Client: The target is a bacterial helix-turn-helix protein.

Target sequence: MHNLSADERKALIAQIDEALASNTMSIGEAIKKIRTELYGMNQNDYAKFINVSDKTLRDVEKGNTDARLSIINKLLAPGSFQVSARVVKRVI

Starting binder: DDEHRRESEELAEELLDFMRRALDKHLEVILNAREGDGAARELRRAARKLAEALADYRALGPDEFDELDEAFFDFAHAFVRLRRAEEAEERRRQ

Here is the predicted structure of the unmutated complex.
Amino acid sequence: MHNLSADERKALIAQIDEALASNTMSIGEAIKKIRTELYGMNQNDYAKFINVSDKTLRDVEKGNTDARLSIINKLLAPGSFQVSARVVKRVI
Amino acid sequence: DDEHRRESEELAEELLDFMRRALDKHLEVILNAREGDGAARELRRAARKLAEALADYRALGPDEFDELDEAFFDFAHAFVRLRRAEEAEERRRQ
């Protein structure tokens, strides 16, 4: 499971990218998928690897946080992602 | 299309900076690892390969990214194996 080939890693990253772009996966869910499926790490290992606390990682994965953008980007970077903004149609 | 290339280069630089910081963060463990410690030796070897791959990528450009990516995942796996070995050793003492 955790010894993905280079092609399998690229396919998984593309799958996450599509899900984020279509809003069918949250940023927290993407971080969890990167951690578990791309890296095969538990939360303690990933938190140590990235240099964040276990609590911060847990809270971000659950979506229960006011985490700084820099922390979110730090957690996404191992999957080759970063947070950005897109123009949306103005409504109201 | 220089704007799209610039944006791609910025993303690559952030990823490279993350890889470099991950390597640096674990440098003390790498330098202090005993030569006979199998998991620590594996991490040291993977770290050396990652450092070489980072240098190659910066010198030769983005065609080297797949090799860099593989070296980084090898480094990450070696890190996990070291963590498991350390946890098993601690458990034996309890």

Consultant: Every structure and change in binding here is predicted by a computational model, not measured.

Client: What does K25→E do in the binder's first helix?

Consultant: K25 starts out against the target's N51. With this edit, the modelled interaction gets stronger. E25 only grazes target I50 and N51, but binder H26 gains a hydrogen bond to the backbone of target F49, and binder L15 and F18 meet target S80 and K74. Although some third-helix contacts fade, the first helix may sit better. This variant becomes the parent.

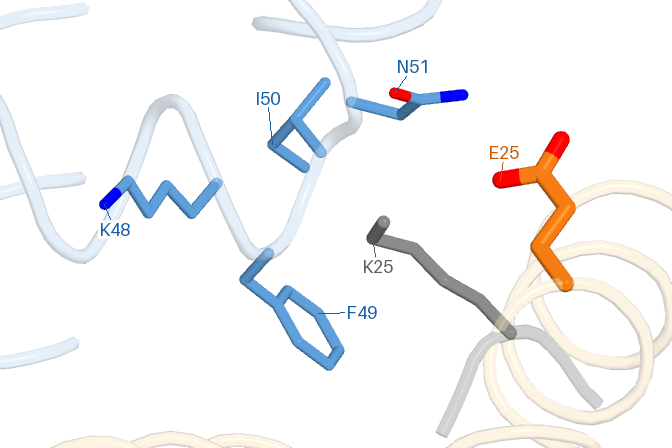
K25→E near target I50 and N51, with the old side chain gray, the new one orange and target residues blue. Dashes in these pictures mark polar contacts in a single prediction; some don't hold up in repeat predictions, and the text doesn't count them.

Client: What about F18→E with F75→L?

Consultant: F18, in the first helix, rests on target K74, A77 and P78; F75, in the third, lies against target F49. The pair is predicted to diminish binding sharply. L75 still reaches F49, but E18 finds no lasting partner and the binder shifts position. A charge probably suits that largely nonpolar patch poorly, though the edits aren't separated.

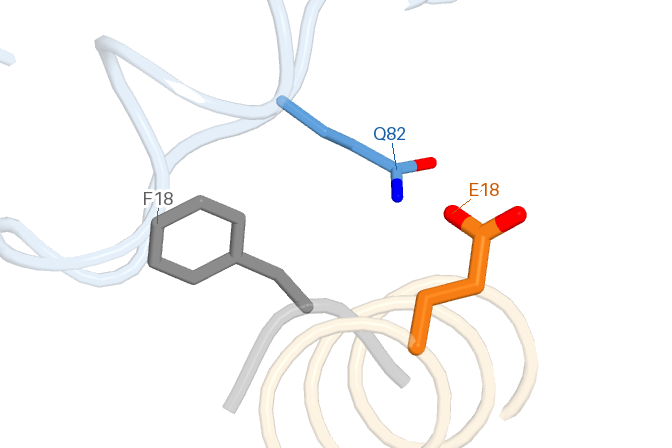
F18→E with target Q82, the old binder overlaid on the new pose.

Client: And F79→L with R83→I, in the third helix?

Consultant: In the parent, F79 touches target F49, while R83 has no stable contact. Together the edits are predicted to boost binding. L79 only brushes F49, but binder V80 now packs there, and I83 lies against target K48. Isoleucine may suit that lysine's hydrocarbon stretch better than another positive charge does. Neither edit can take sole credit, and both join the parent.

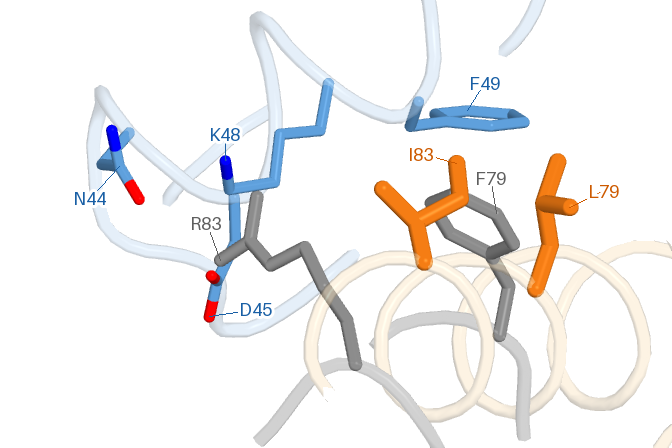
F79→L and R83→I beside target D45, K48 and F49.

Client: How does L11→R fare?

Consultant: L11 sits in a binder loop, with no consistent hold on the target. The modelled interaction gets weaker. R11 skims target Q82, and binder E14 regains a hydrogen bond to that glutamine, so the contacts don't explain the loss.

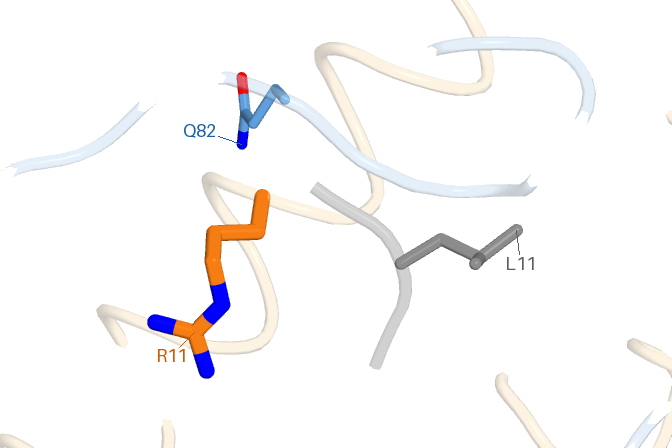
L11→R near target Q82, the old binder overlaid on the new pose.

Client: What happens with F65→Y and R84→M?

Consultant: Both are in the third helix. F65 lightly touches target K10, I13 and S80; R84 forms a salt bridge with target D45 and leans on K48. Predicted binding falls steeply. Y65 packs against K10, while M84 merely grazes D45. Losing the charge pair is a plausible cost, and tyrosine's added hydroxyl may be another.

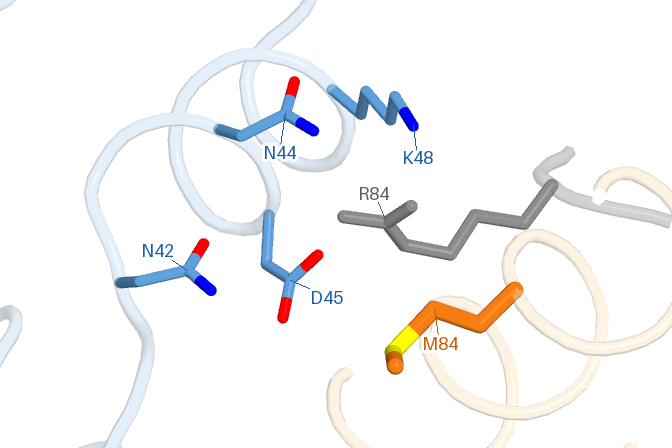
R84→M beside target D45 and K48.

Client: What does F18→T do?

Consultant: The parent's ring spans target K74, A77 and P78. This edit is predicted to diminish binding. T18 keeps only A77, which suggests that a short, polar side chain covers too little of this surface.

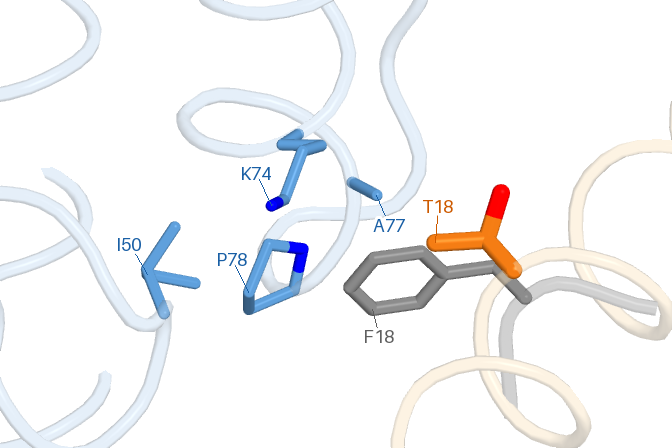
F18→T with target I50, K74, A77 and P78.

Client: And E14→R, in the first helix?

Consultant: E14 makes only glancing contact with target Q82. The variant has a weaker modelled interaction. Yet R14 both packs against Q82 and hydrogen bonds to it. The contacts leave this result unexplained, and show that an added hydrogen bond needn't improve a design.

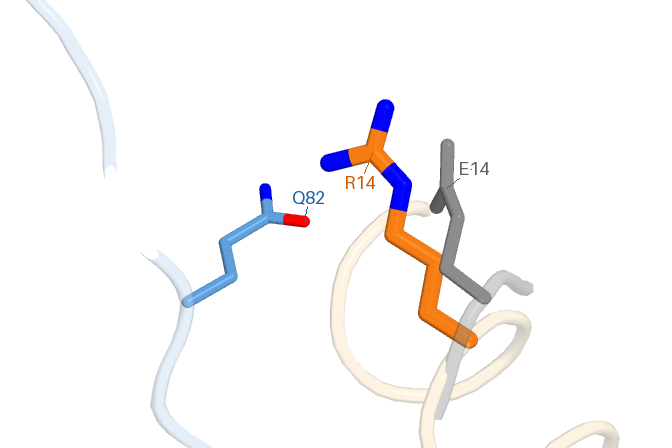
E14→R beside target Q82.

Client: How about F72→M, in the third helix?

Consultant: F72 sits against target F49 and P78. Predicted binding is essentially unchanged. M72 keeps P78, while binder F18 picks up target F49 and I50, and binder E25 settles against target N51. These adjustments may make up for the missing ring. The parent keeps F72.

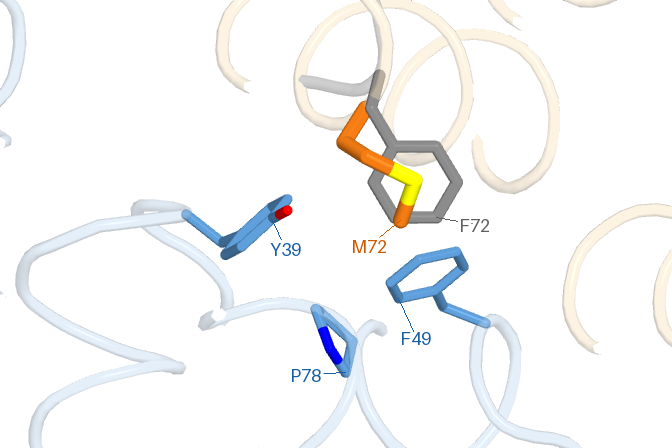
F72→M among target Y39, F49 and P78.

Client: What comes of F73→N with E87→F, in the same helix?

Consultant: F73 contacts target M1, H2 and Y39, and E87 makes a salt bridge with target K48. Here the modelled interaction gets much weaker. N73 only skims target R9, L38 and Y39, and F87 has no settled contact. The variant gives up both aromatic packing and a charge pair, and either could matter.

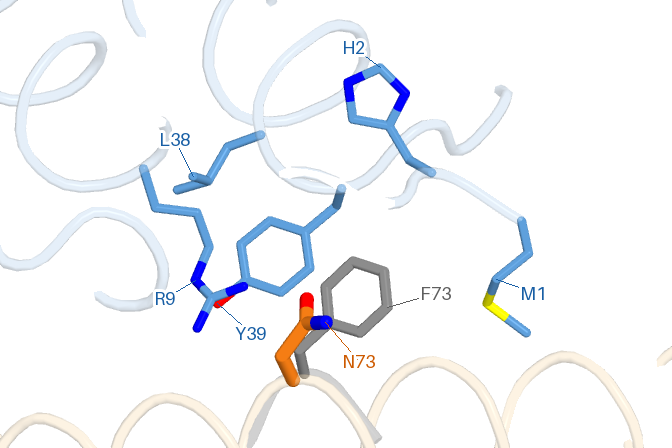
F73→N near target M1, H2, R9, L38 and Y39.

Client: What about L15→F, in the first helix?

Consultant: L15 rests on target S80. The swap is predicted to diminish binding. F15 keeps S80 and also reaches target P78, so lost contact is no explanation. The rigid ring may simply fit less comfortably than leucine.

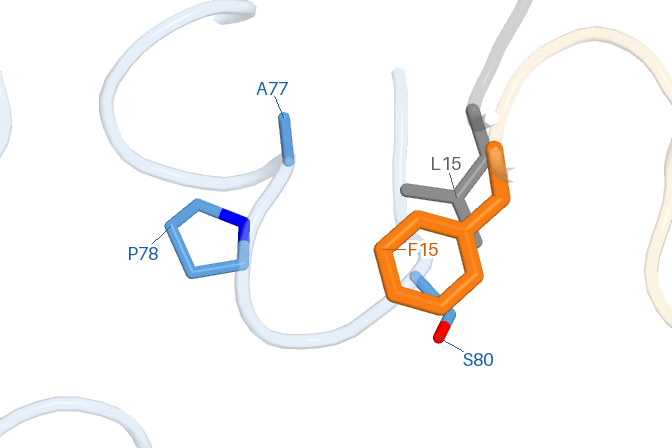
L15→F beside target A77, P78 and S80.

Client: And F73→T?

Consultant: This replaces the ring lying against target M1, H2 and Y39. The modelled interaction holds about level. T73 still packs against Y39 and adds a hydrogen bond to target R9, perhaps an even trade. An aromatic residue seems optional here, though the parent retains F73.

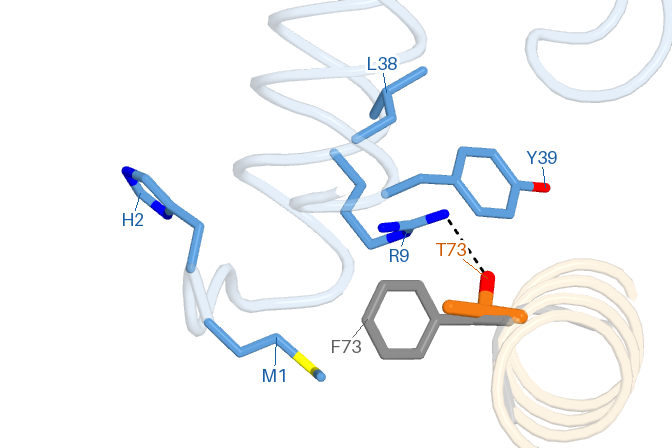
F73→T near target H2, R9 and Y39.

Client: What if L15→F comes with F65→L?

Consultant: L15 touches target S80, and F65 brushes target K10, I13 and S80. Binding is predicted to drop greatly, further than with L15→F alone. F15 stays on S80, but L65 loses touch with the target. The extra loss points to F65→L, at least in this pairing, so that ring may matter more than its light contacts suggest.

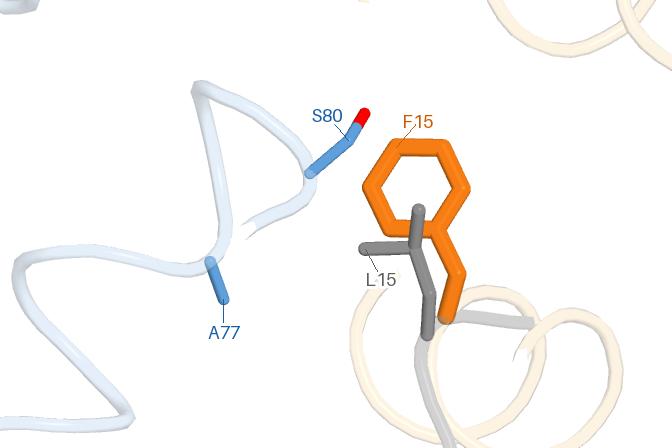
L15→F with target A77 and S80.

Client: How does A76→T fare?

Consultant: A76, in the third helix, nestles against target Y39 and F49. The modelled interaction becomes far weaker. T76 keeps only F49, and binder V80 loses its contact with that ring. There is probably room for alanine's methyl group beside these aromatics, but not for a branched, polar side chain.

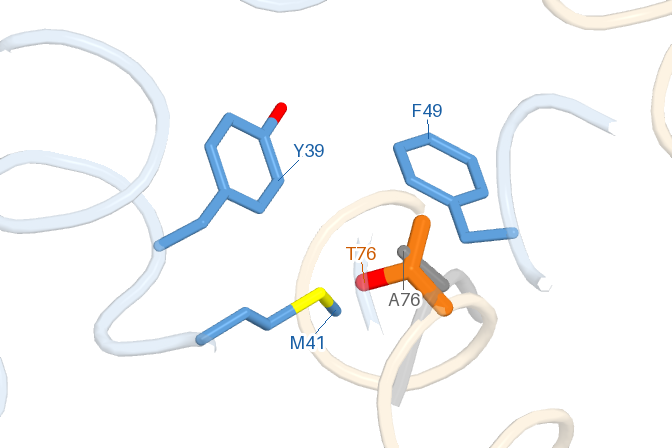
A76→T beside target Y39, M41 and F49.

Client: What does R84→M do alone?

Consultant: R84 pairs with target D45 and lies along target K48. By itself, the edit is predicted to diminish binding. M84 preserves the K48 packing but cannot form the salt bridge, so the charge appears useful. The loss was larger alongside F65→Y, suggesting that tyrosine carried a cost too.

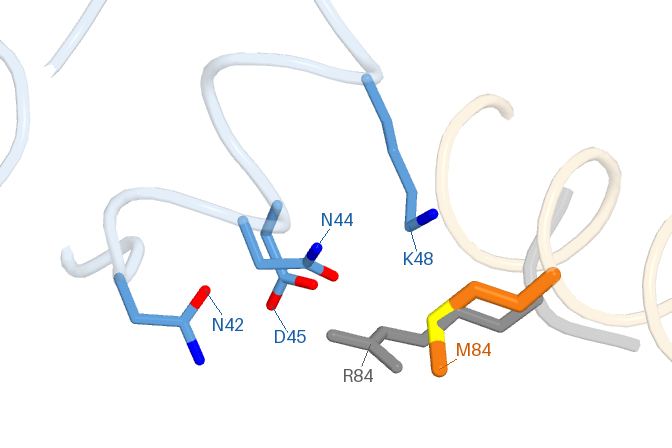
R84→M near target N44, D45 and K48.

Client: What about A22→I with F72→M?

Consultant: A22, in the first helix, has no regular contact with the target, while F72 touches target F49 and P78. The modelled interaction gets stronger. I22 and M72 both pack against F49 and P78; binder F18 moves toward target S70 and N73, and binder M19 meets target A77. Since F72→M alone was neutral, isoleucine's longer nonpolar reach probably drives the gain, although it may depend on methionine beside it. Both edits enter the parent.

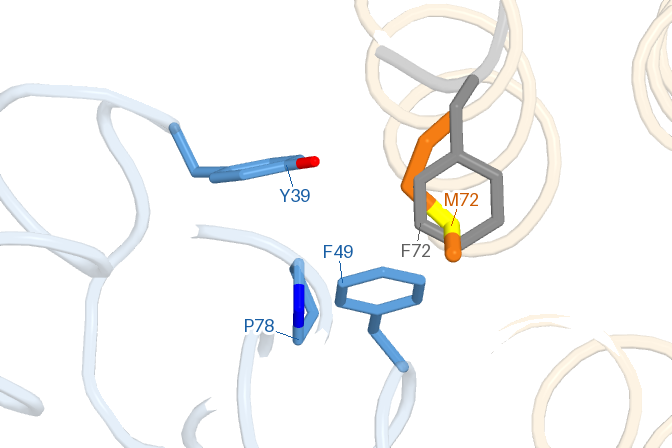
F72→M with target Y39, F49 and P78.

Client: And A47→L with D69→Q?

Consultant: A47, in the second helix, doesn't engage the target; D69, in the third, forms a salt bridge with target R9. Predicted binding stays much the same. L47 remains out of contact, while Q69 hydrogen bonds to R9 and packs against it, plausibly standing in for the charge pair. Neither edit is kept.

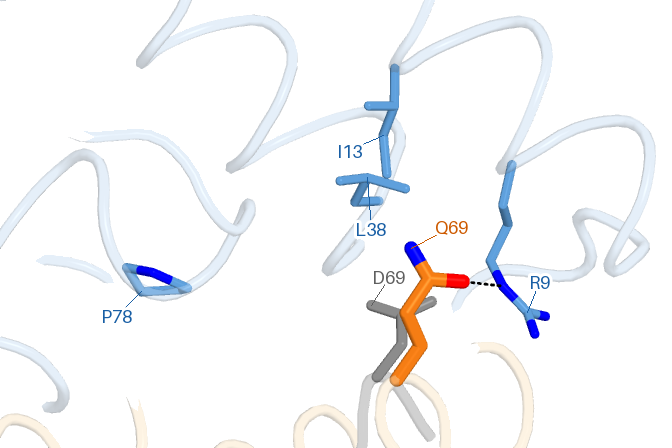
D69→Q near target R9, I13 and L38.

Client: What does F18→L do?

Consultant: In this parent, F18 lies against target S70, N73 and K74. The edit is predicted to diminish binding substantially. L18 sits on target K74, A77 and P78 instead, and binder L15, M19 and R21 lose their respective contacts with target S80, A77 and K74. Being nonpolar seems insufficient; the ring may help seat the surrounding helix.

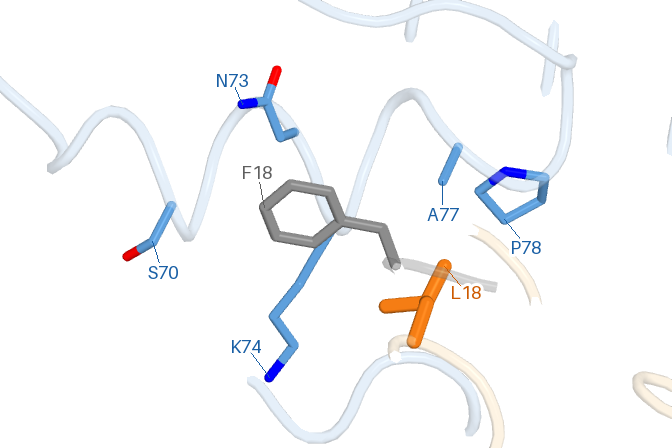
F18→L among target S70, N73, K74, A77 and P78.

Client: And if E3→A accompanies F18→L?

Consultant: E3 is in a binder loop with no persistent target contact, and F18 again starts on target S70, N73 and K74. The modelled interaction is much weaker than the parent's. A3 finds no partner, L18 lands on target I50 and P78, and the same neighbouring contacts disappear. F18→L is probably enough to account for this.

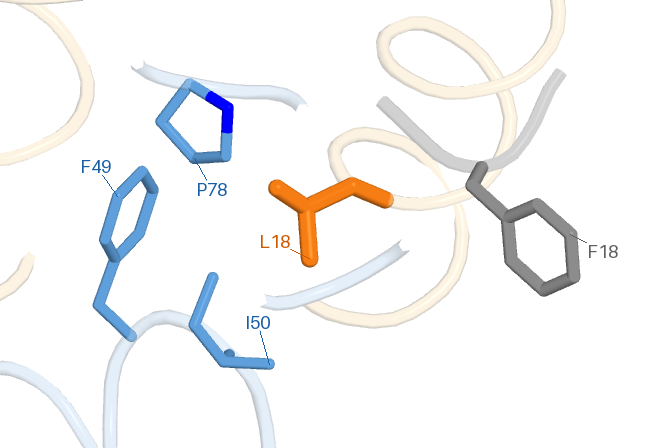
F18→L near target F49, I50 and P78, the old binder overlaid on the new pose.

Client: How about L11→R with D69→Q?

Consultant: L11 grazes target S80, and D69 holds its salt bridge to target R9. A large loss of binding is predicted. R11 packs against target Q82, while Q69 only brushes target I13 and S80, this time without a bond to R9. That missing link may add to the penalty seen earlier for L11→R, but the parent differs, so their shares are uncertain.

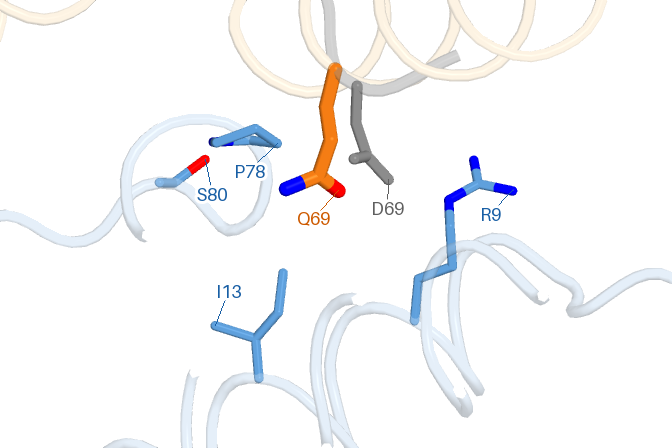
D69→Q with target R9, I13, P78 and S80.

Client: Which design comes out best overall?

Consultant: The one carrying A22→I, K25→E, F72→M, F79→L and R83→I. Its modelled interaction is far stronger than the starting binder's, and its interface is predicted with confidence.

Its sequence: DDEHRRESEELAEELLDFMRRILDEHLEVILNAREGDGAARELRRAARKLAEALADYRALGPDEFDELDEAMFDFAHALVRLIRAEEAEERRRQ

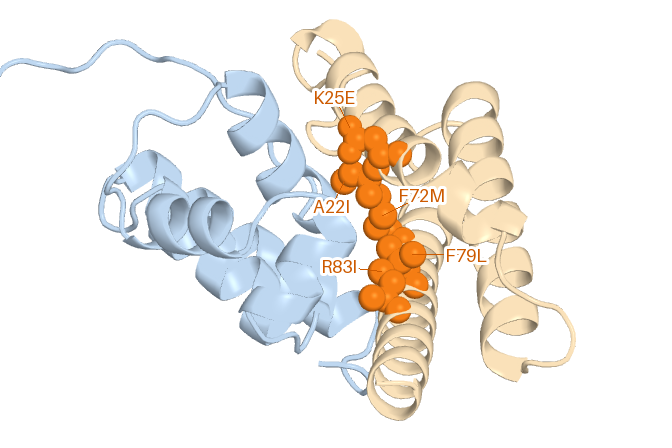
The whole final complex, with the target pale blue, the binder pale orange and side chains that differ from the start as orange spheres.

Client: So what does this target want from a binder?

Consultant: The predictions favor close nonpolar packing over target Y39, F49 and P78, supplied by the binder's first and third helices. That means tiny alanine at binder position 76, isoleucine at 22 paired with methionine at 72, and the combination of L79 and I83 beside target F49 and K48. Among the residues tried, they prefer phenylalanine at binder position 18, leucine at 15 and probably phenylalanine at 65.

Around that core, they favor complementary polar groups. Binder R84 pairs with target D45, and in the best design binder E25, D66, D69 and E87 pair with target K74, K10, R9 and K48, respectively, though those bridges' separate contributions are unknown. Binder position 73 tolerates threonine, and 69 may accept glutamine if it still bonds to target R9.

On the binder, the predictions argue against shrinking F18, putting threonine at 76 or phenylalanine at 15, removing the charge at 84, and placing arginine at 11 or 14.